The target is the GIY-YIG domain of UvrABC system protein C from Dichelobacter nodosus.

Target sequence: TLSGVYQMRDQNGTVLYVGKAKNLRQRLSHYFQKTGLSVKTRALMRAVYDIQTTSTPTEAEALLLENNLIKQYQPKFNI

Starting minibinder sequence: MSKAMRQALNYLREYLELVEKGDKEKAIKVMKAALRIMFKIAGEADEAEEAIEEFGLEELSLEDLKLSGNVPFLFLKSLIEKEEREQQ

Modelled complex:
Amino acid sequence: TLSGVYQMRDQNGTVLYVGKAKNLRQRLSHYFQKTGLSVKTRALMRAVYDIQTTSTPTEAEALLLENNLIKQYQPKFNI
Amino acid sequence: MSKAMRQALNYLREYLELVEKGDKEKAIKVMKAALRIMFKIAGEADEAEEAIEEFGLEELSLEDLKLSGNVPFLFLKSLIEKEEREQQ
Repeated sequence: TLSGVYQMRDQNGTVLYVGKAKNLRQRLSHYFQKTGLSVKTRALMRAVYDIQTTSTPTEAEALLLENNLIKQYQPKFNI
Repeated sequence: MSKAMRQALNYLREYLELVEKGDKEKAIKVMKAALRIMFKIAGEADEAEEAIEEFGLEELSLEDLKLSGNVPFLFLKSLIEKEEREQQ
């Protein structure tokens, strides 16, 4: 399954963004938008080099992991 | 790596080449083929056509298609790497 938490990293391994998705449809919807991509999203996508995914048994665990990773890395593109 | 994963990866590579050439119509057809396979791999085949239509690929500029196309590729690559570790 492609559900869980993912980390987007640049070519130097710096964590740019941490995201959570329960399924593939939700995961991809952020990056395919009929109205066009935001400036911030375009900047993120230009910088991303690698995506690391981590599956979790439950959505509650995914939420906790996402929060912990955001606190740990303070990714530039998470607000 | 499964046959389905290999097929999807090949489509995503072709997609990126077509976007670079500016062949938007063919690129969209190839991306849809890749996405259908990816939804099947994820166990979400029933949602595939509705999701692909909702993504609105025809509405995206070539620039956005280029940027957006890399994301499915990286997610698929991550899944292949995980599967290969689990088979070790």

All structures and binding changes here are computed predictions, not measurements.

## Candidate 1

In the binder's fourth helix, N70 grazes target V48, and P72 rests against target L28 and F32. Is N70M+P72L expected to enhance or reduce affinity?

Neither is expected, so the parent sequence, the best design so far, stays. M70 finds no lasting partner, while L72 meets target Y31 and F32. Binder F39 gains target L28, but binder L74 and F75 lose some contacts, so gains and losses may cancel.

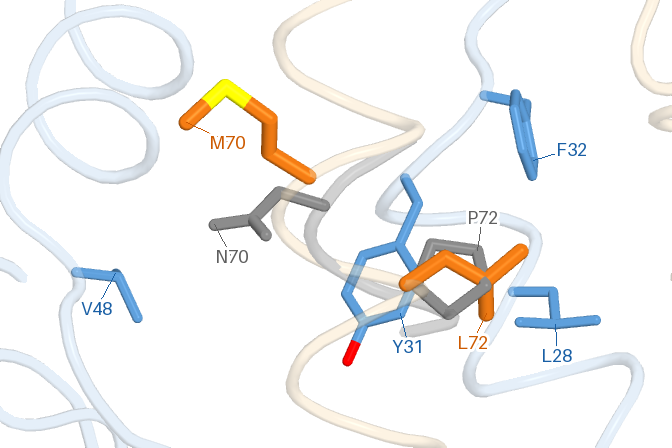
P72L and N70M near target L28, Y31, F32 and V48, with old side chains gray, new ones orange and target residues blue. In every panel, a dashed line is a polar contact in that particular model; the text goes by what most predictions agree on, which may be fewer bonds.

## Candidate 2

Binder D64, in helix 4, touches target L37 and forms a salt bridge with target R42. Does D64F improve predicted binding over the parent sequence?

No, predicted binding declines sharply, and the binder cannot be placed reliably. Phenylalanine probably fails because it puts a bulky, uncharged ring where a small acid paired with arginine.

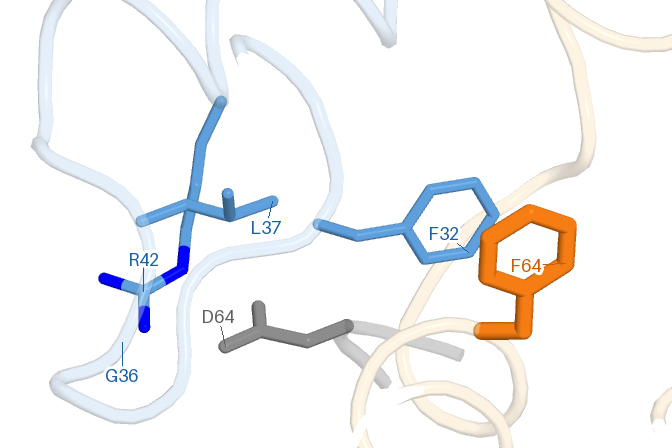
D64F laid onto the parent's pose, near target L37 and R42.

## Candidate 3

Binder E44, in helix 3, lies against target N23 and L24 and hydrogen-bonds to the backbone of target L24 and R25. Is E44Y predicted to be favourable or unfavourable for binding?

Strongly unfavourable in the prediction, with no dependable binding arrangement. A carboxylate suits the exposed backbone amides at the start of a target helix, and tyrosine likely cannot take over that role.

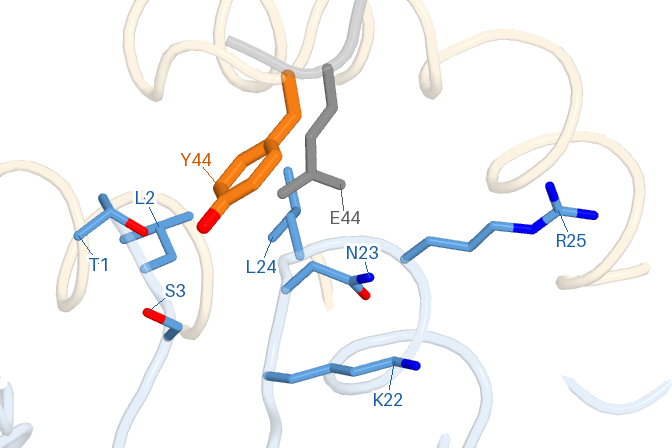
E44Y laid onto the parent's pose, near target N23, L24 and R25.

## Candidate 4

Binder E50, in helix 3, lies along target R25 and forms a salt bridge with it. Does E50D leave predicted binding better or worse?

Predicted binding looks about equal, and the parent sequence stays. The shorter aspartate only brushes R25. Binder E54 also pairs with that arginine, which may make the lost bridge dispensable.

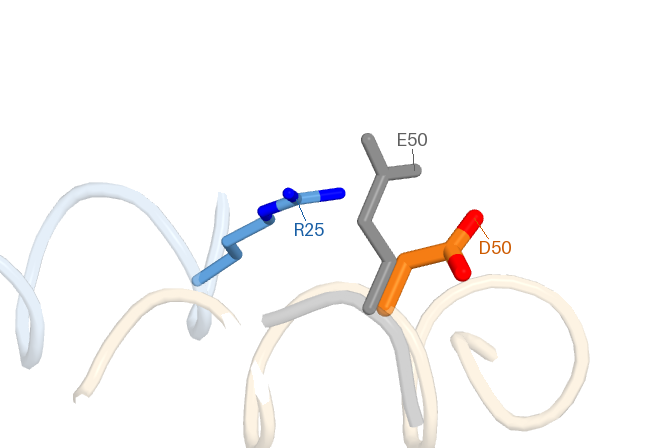
E50D beside target R25.

## Candidate 5

Does predicted binding survive E50T, which removes the charge from the same partner of target R25?

Yes, predicted binding is intact, though without a gain worth keeping. Threonine hardly reaches R25, again suggesting that this salt bridge is optional.

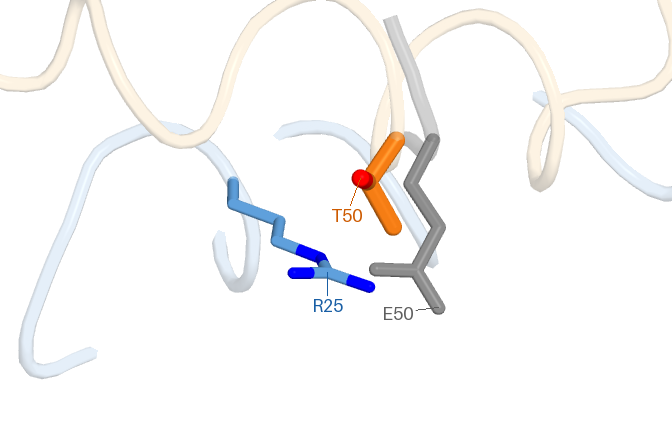
E50T beside target R25.

## Candidate 6

Binder E47, in helix 3, skims target R25, while E63, in helix 4, forms a salt bridge with target R46. Is E47R+E63R expected to enhance or reduce affinity?

It is expected to reduce affinity greatly, and no trustworthy complex emerges. Both substitutions put positive charge near a target arginine, so repulsion is plausible, but their effects cannot be separated.

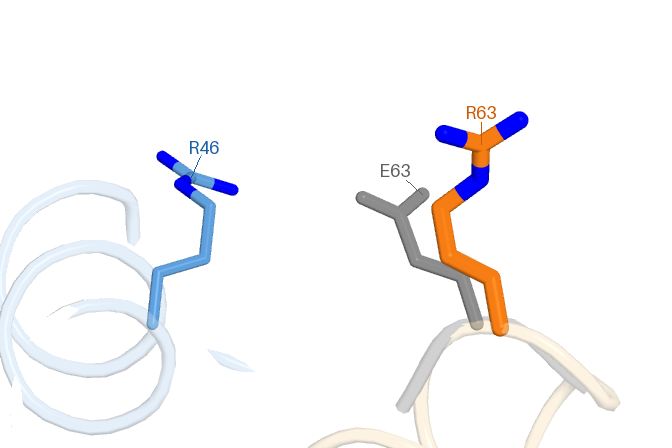
E63R beside target R46.

## Candidate 7

Binder L35, in helix 2, grazes target L28. In helix 4, S68 touches target F32 and hydrogen-bonds to the target Y31 backbone, while L74 covers target V48 through I51. Does L35N+S68D+L74P improve predicted binding?

No, predicted binding falls steeply and the docking becomes uncertain. Proline could disrupt helix 4, aspartate could repel a backbone carbonyl, and asparagine removes hydrophobic surface. Any of these might contribute.

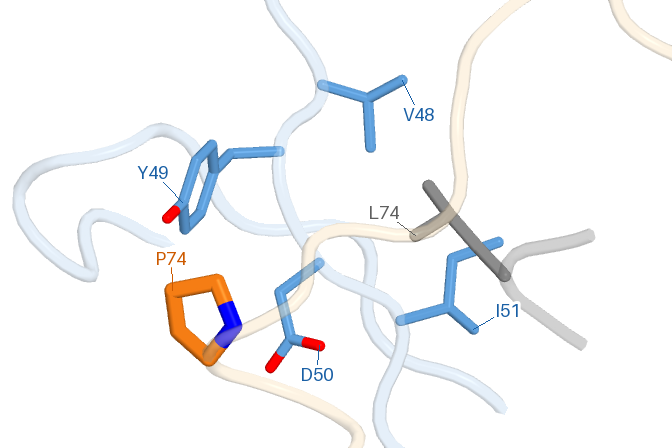
L74P laid onto the parent's pose, near target V48, Y49, D50 and I51.

## Candidate 8

Binder A42 in helix 2 touches target L24, A51 in helix 3 touches target R25, and E63 pairs with target R46. Is A42R+A51L+E63K predicted to be favourable or unfavourable?

Very unfavourable as modelled, with no convincing placement. Large side chains may not fit where the alanines sit, and lysine reverses the charge facing R46. No single cause is isolated.

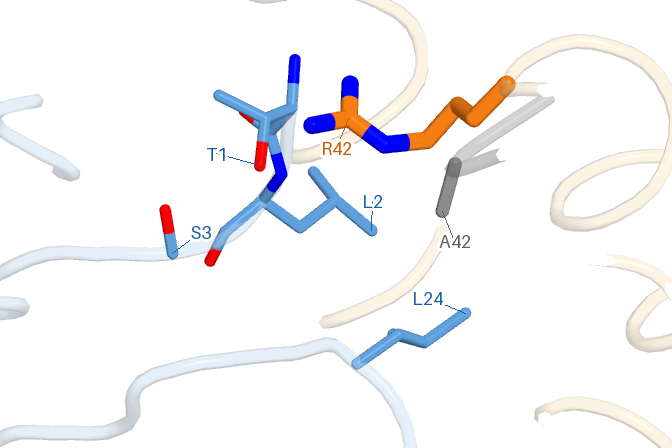
A42R laid onto the parent's pose, near target T1, L2, S3 and L24.

## Candidate 9

Binder N70 makes only glancing contact with target V48. Does N70R leave predicted binding better or worse?

Neither; predicted binding is about level, so the parent sequence stays. Arginine hydrogen-bonds to the backbone of target M45 and V48, but binder E81 now approaches the like-charged target D50, possibly offsetting the benefit.

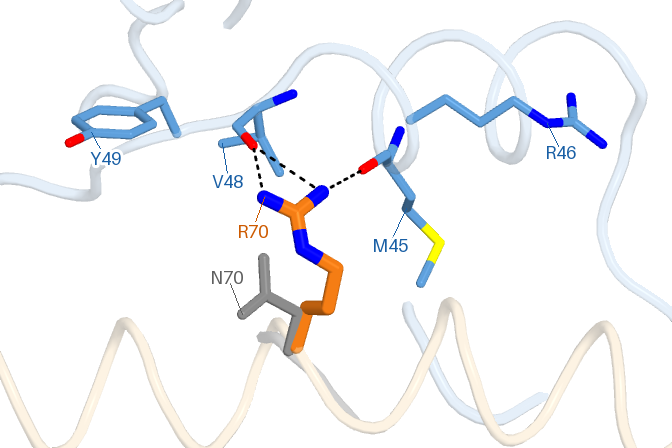
N70R near target M45, R46, V48 and Y49.

## Candidate 10

Along binder helix 4, S68 bonds to the target Y31 backbone, P72 meets target L28 and F32, and S78 hydrogen-bonds to target T53. Does predicted binding survive S68G+P72Y+S78L intact?

No, it is predicted to weaken drastically, leaving the binder's position unresolved. Both serine hydroxyls disappear, and tyrosine may crowd the area around F32, though their shares are unknown.

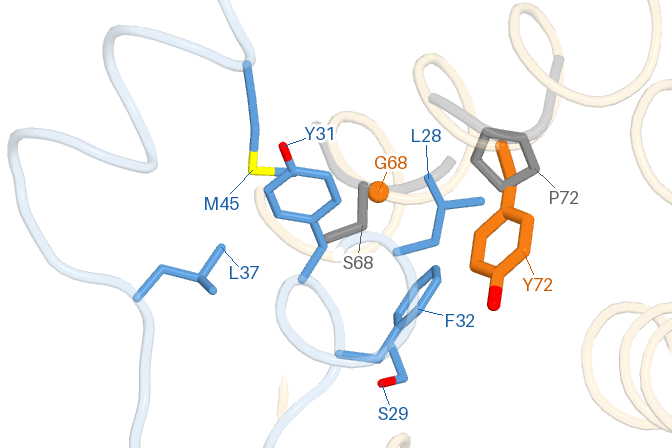
P72Y and S68G near target L28, Y31 and F32.

## Candidate 11

Binder R13, in helix 1, has no lasting target contact. L60, in a binder loop, brushes target F32 and Q33, and S78 bonds to target T53. Is R13K+L60Y+S78N expected to enhance or reduce affinity?

It is expected to enhance affinity, and this becomes the parent sequence. Y60 lies against target F32, Q33 and L37 and hydrogen-bonds to the Q33 backbone. N78 keeps the T53 bond, K13 remains out of contact, and binder E47 settles against target R25. Tyrosine's ring and hydroxyl plausibly suit this target loop, but the gain belongs to the whole set.

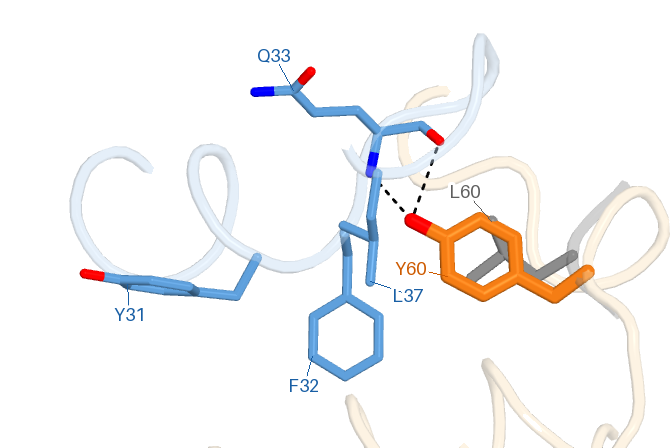
L60Y near target Y31, F32, Q33 and L37.

## Candidate 12

Binder E14, in helix 1, has no steady partner on the target. Does E14R improve predicted binding?

No, predicted binding is on a par, and the substitution is dropped. Arginine makes no steady contact either, which probably explains why the charge reversal is tolerated.

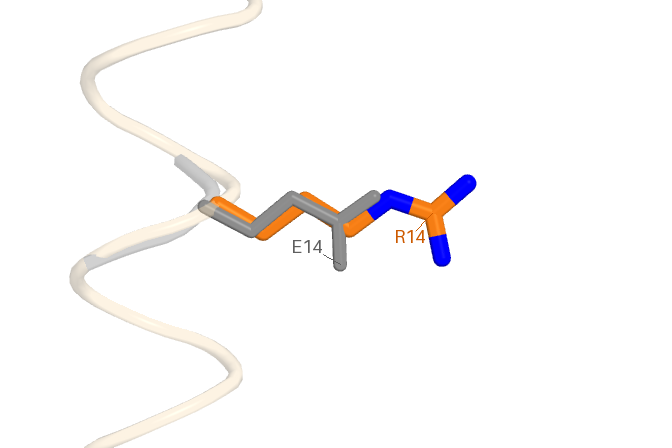
E14R, with no target residue close enough to draw.

## Candidate 13

Binder E53 in helix 3 grazes target K34, and K82 in helix 4 grazes target S55. Binder S68 touches target F32 and bonds to the target Y31 backbone. Is E53K+S68N+K82Q predicted to be favourable or unfavourable?

Unfavourable, according to the prediction. K53 still skims K34, and Q82 has no steady contact. N68 touches target F32 and M45 but lacks the backbone hydrogen bond, a possible cause of the decline.

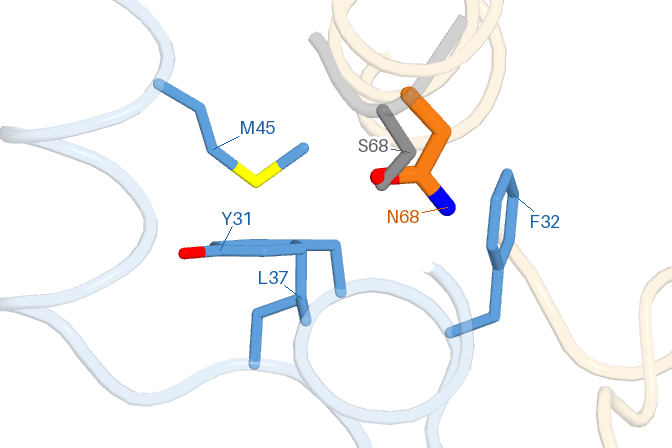
S68N near target Y31, F32, L37 and M45.

## Candidate 14

Binder F55, in helix 3, contacts target L28, S29 and F32, and its backbone bonds to that of target K34. Binder E50 pairs with target R25, and K82 brushes target S55. Does E50D+F55M+K82Q leave predicted binding better or worse?

Much worse, as computed. D50 loses the salt bridge, M55 keeps L28 and F32 but loses S29 and the K34 bond, and Q82 bonds to target T53. E50D alone was neutral in an earlier parent, so the losses may compound, but the contacts do not readily explain so large a drop.

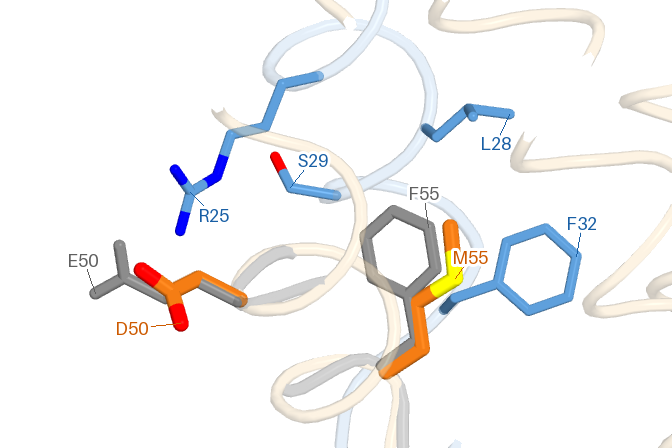
F55M and E50D near target R25, L28, S29 and F32.

## Candidate 15

Does predicted binding survive S68N alone, replacing the binder serine that touches target F32 and bonds to the target Y31 backbone?

No, predicted binding weakens. Asparagine again touches target F32 and M45 without the hydrogen bond. This substitution is enough to do harm, suggesting that serine's short hydroxyl matters more than added contact.

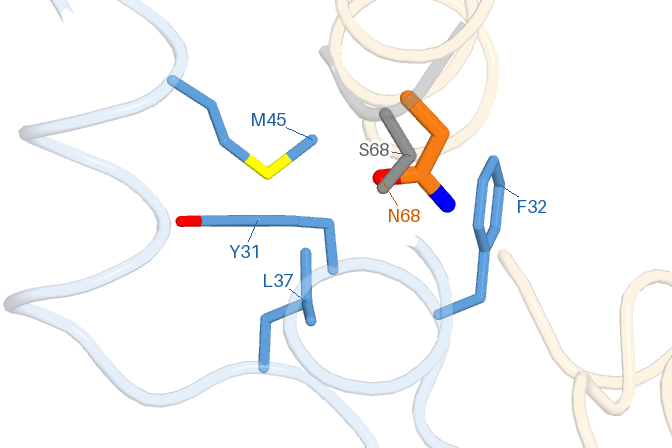
S68N near target Y31, F32, L37 and M45.

## Candidate 16

Binder F55 contacts target L28, S29, F32 and the K34 backbone, while binder P72 now rests only against target F32. Is F55M+P72A expected to enhance or reduce affinity?

It is expected to enhance affinity, and the pair enters the parent sequence. M55 keeps L28, F32 and the K34 backbone bond, and A72 keeps F32. Binder M31 gains target F32, and binder E59 gains target K34. Alanine may regularize helix 4 and help flexible methionine settle. F55M also appeared in a much poorer candidate, so its effect may depend on the accompanying substitutions.

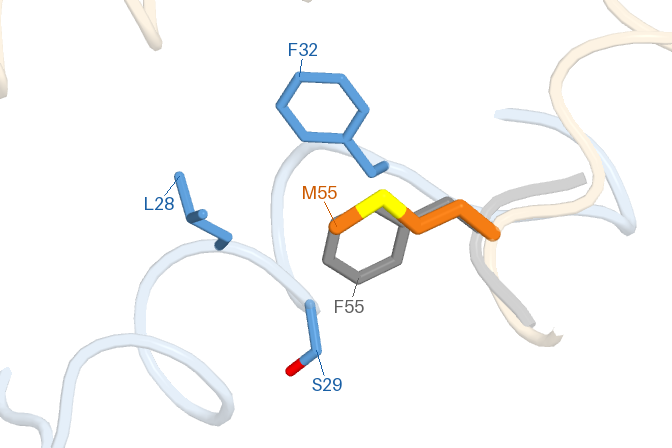
F55M near target L28, S29 and F32.

## Candidate 17

Binder L12, in helix 1, makes no lasting contact with the target. Does L12R improve predicted binding?

Yes, predicted binding improves, and L12R joins the parent sequence. R12 has no steady contact either, but in helix 2, binder L35 gains target F32 and binder M38 gains target L24 and L28. The effect seems indirect, perhaps a shift in how the binder's helices sit together.

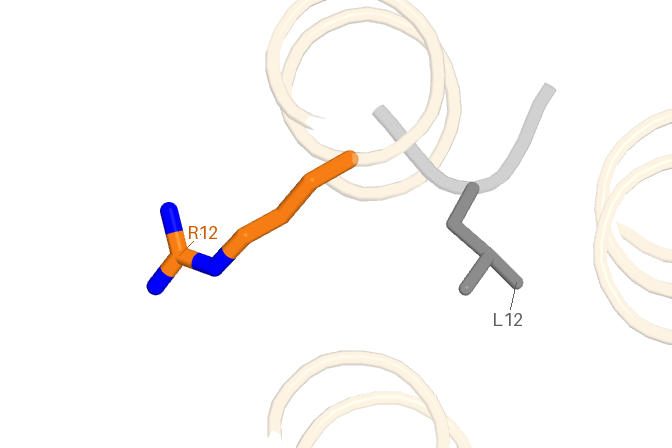
L12R, with no target residue close enough to draw.

## Candidate 18

Binder K82, in helix 4, now hydrogen-bonds to target S55. Is K82E predicted to be favourable or unfavourable?

Neither; it looks neutral in the prediction and is not kept. Glutamate bonds to target T53 instead, apparently an even trade.

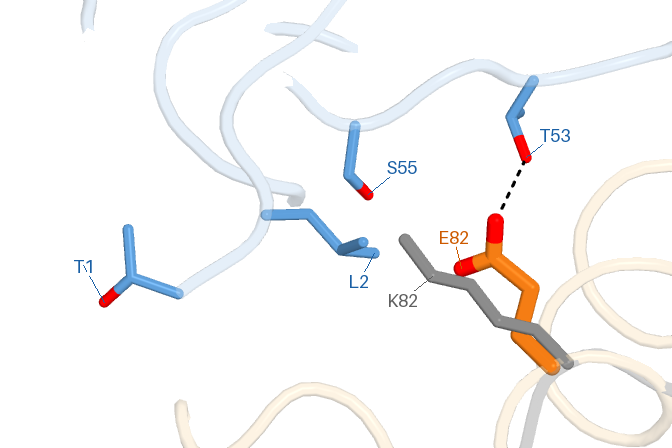
K82E near target T53 and S55.

## The final design

The best design is candidate 17, carrying L12R+R13K+F55M+L60Y+P72A+S78N. It has a confidently modelled interface and is predicted to bind far better than the start.

Final sequence: MSKAMRQALNYRKEYLELVEKGDKEKAIKVMKAALRIMFKIAGEADEAEEAIEEMGLEEYSLEDLKLSGNVAFLFLKNLIEKEEREQQ

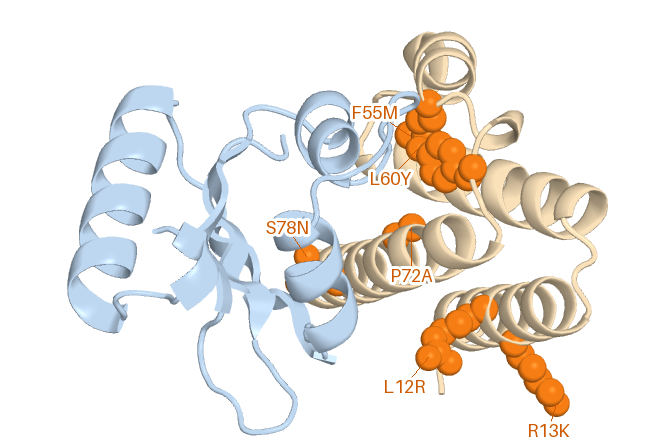
The final complex, with the target pale blue, the binder pale orange and the substituted side chains as orange spheres.

## What the target wants

The predictions favor hydrophobic cover for target L24, L28, Y31 and F32, supplied by binder M31, L35, M38, F39, M55, V71 and A72. Binder L67 covers target M45, while L74 and F75 reach the target's strands around I51. Tyrosine at binder position 60 appears to suit the target loop at F32 and Q33.

They also favor particular polar groups on the binder: glutamate at 44 for the target L24 and R25 backbone, serine at 68 for the target Y31 backbone, and acids at 64 and probably 63 for target R42 and R46. Serine or asparagine at 78 can bond to target T53. Binder positions 14, 50, 70 and 82 tolerate some single substitutions.

The clearest things to avoid are aromatic replacements for binder E44 or D64 and asparagine in place of S68. Combined substitutions also caution against positive charge facing the target's arginines, bulk at binder A42 and A51, and proline at 74. Because predicted effects can depend on other substitutions, even distant ones, each combination needs its own assessment.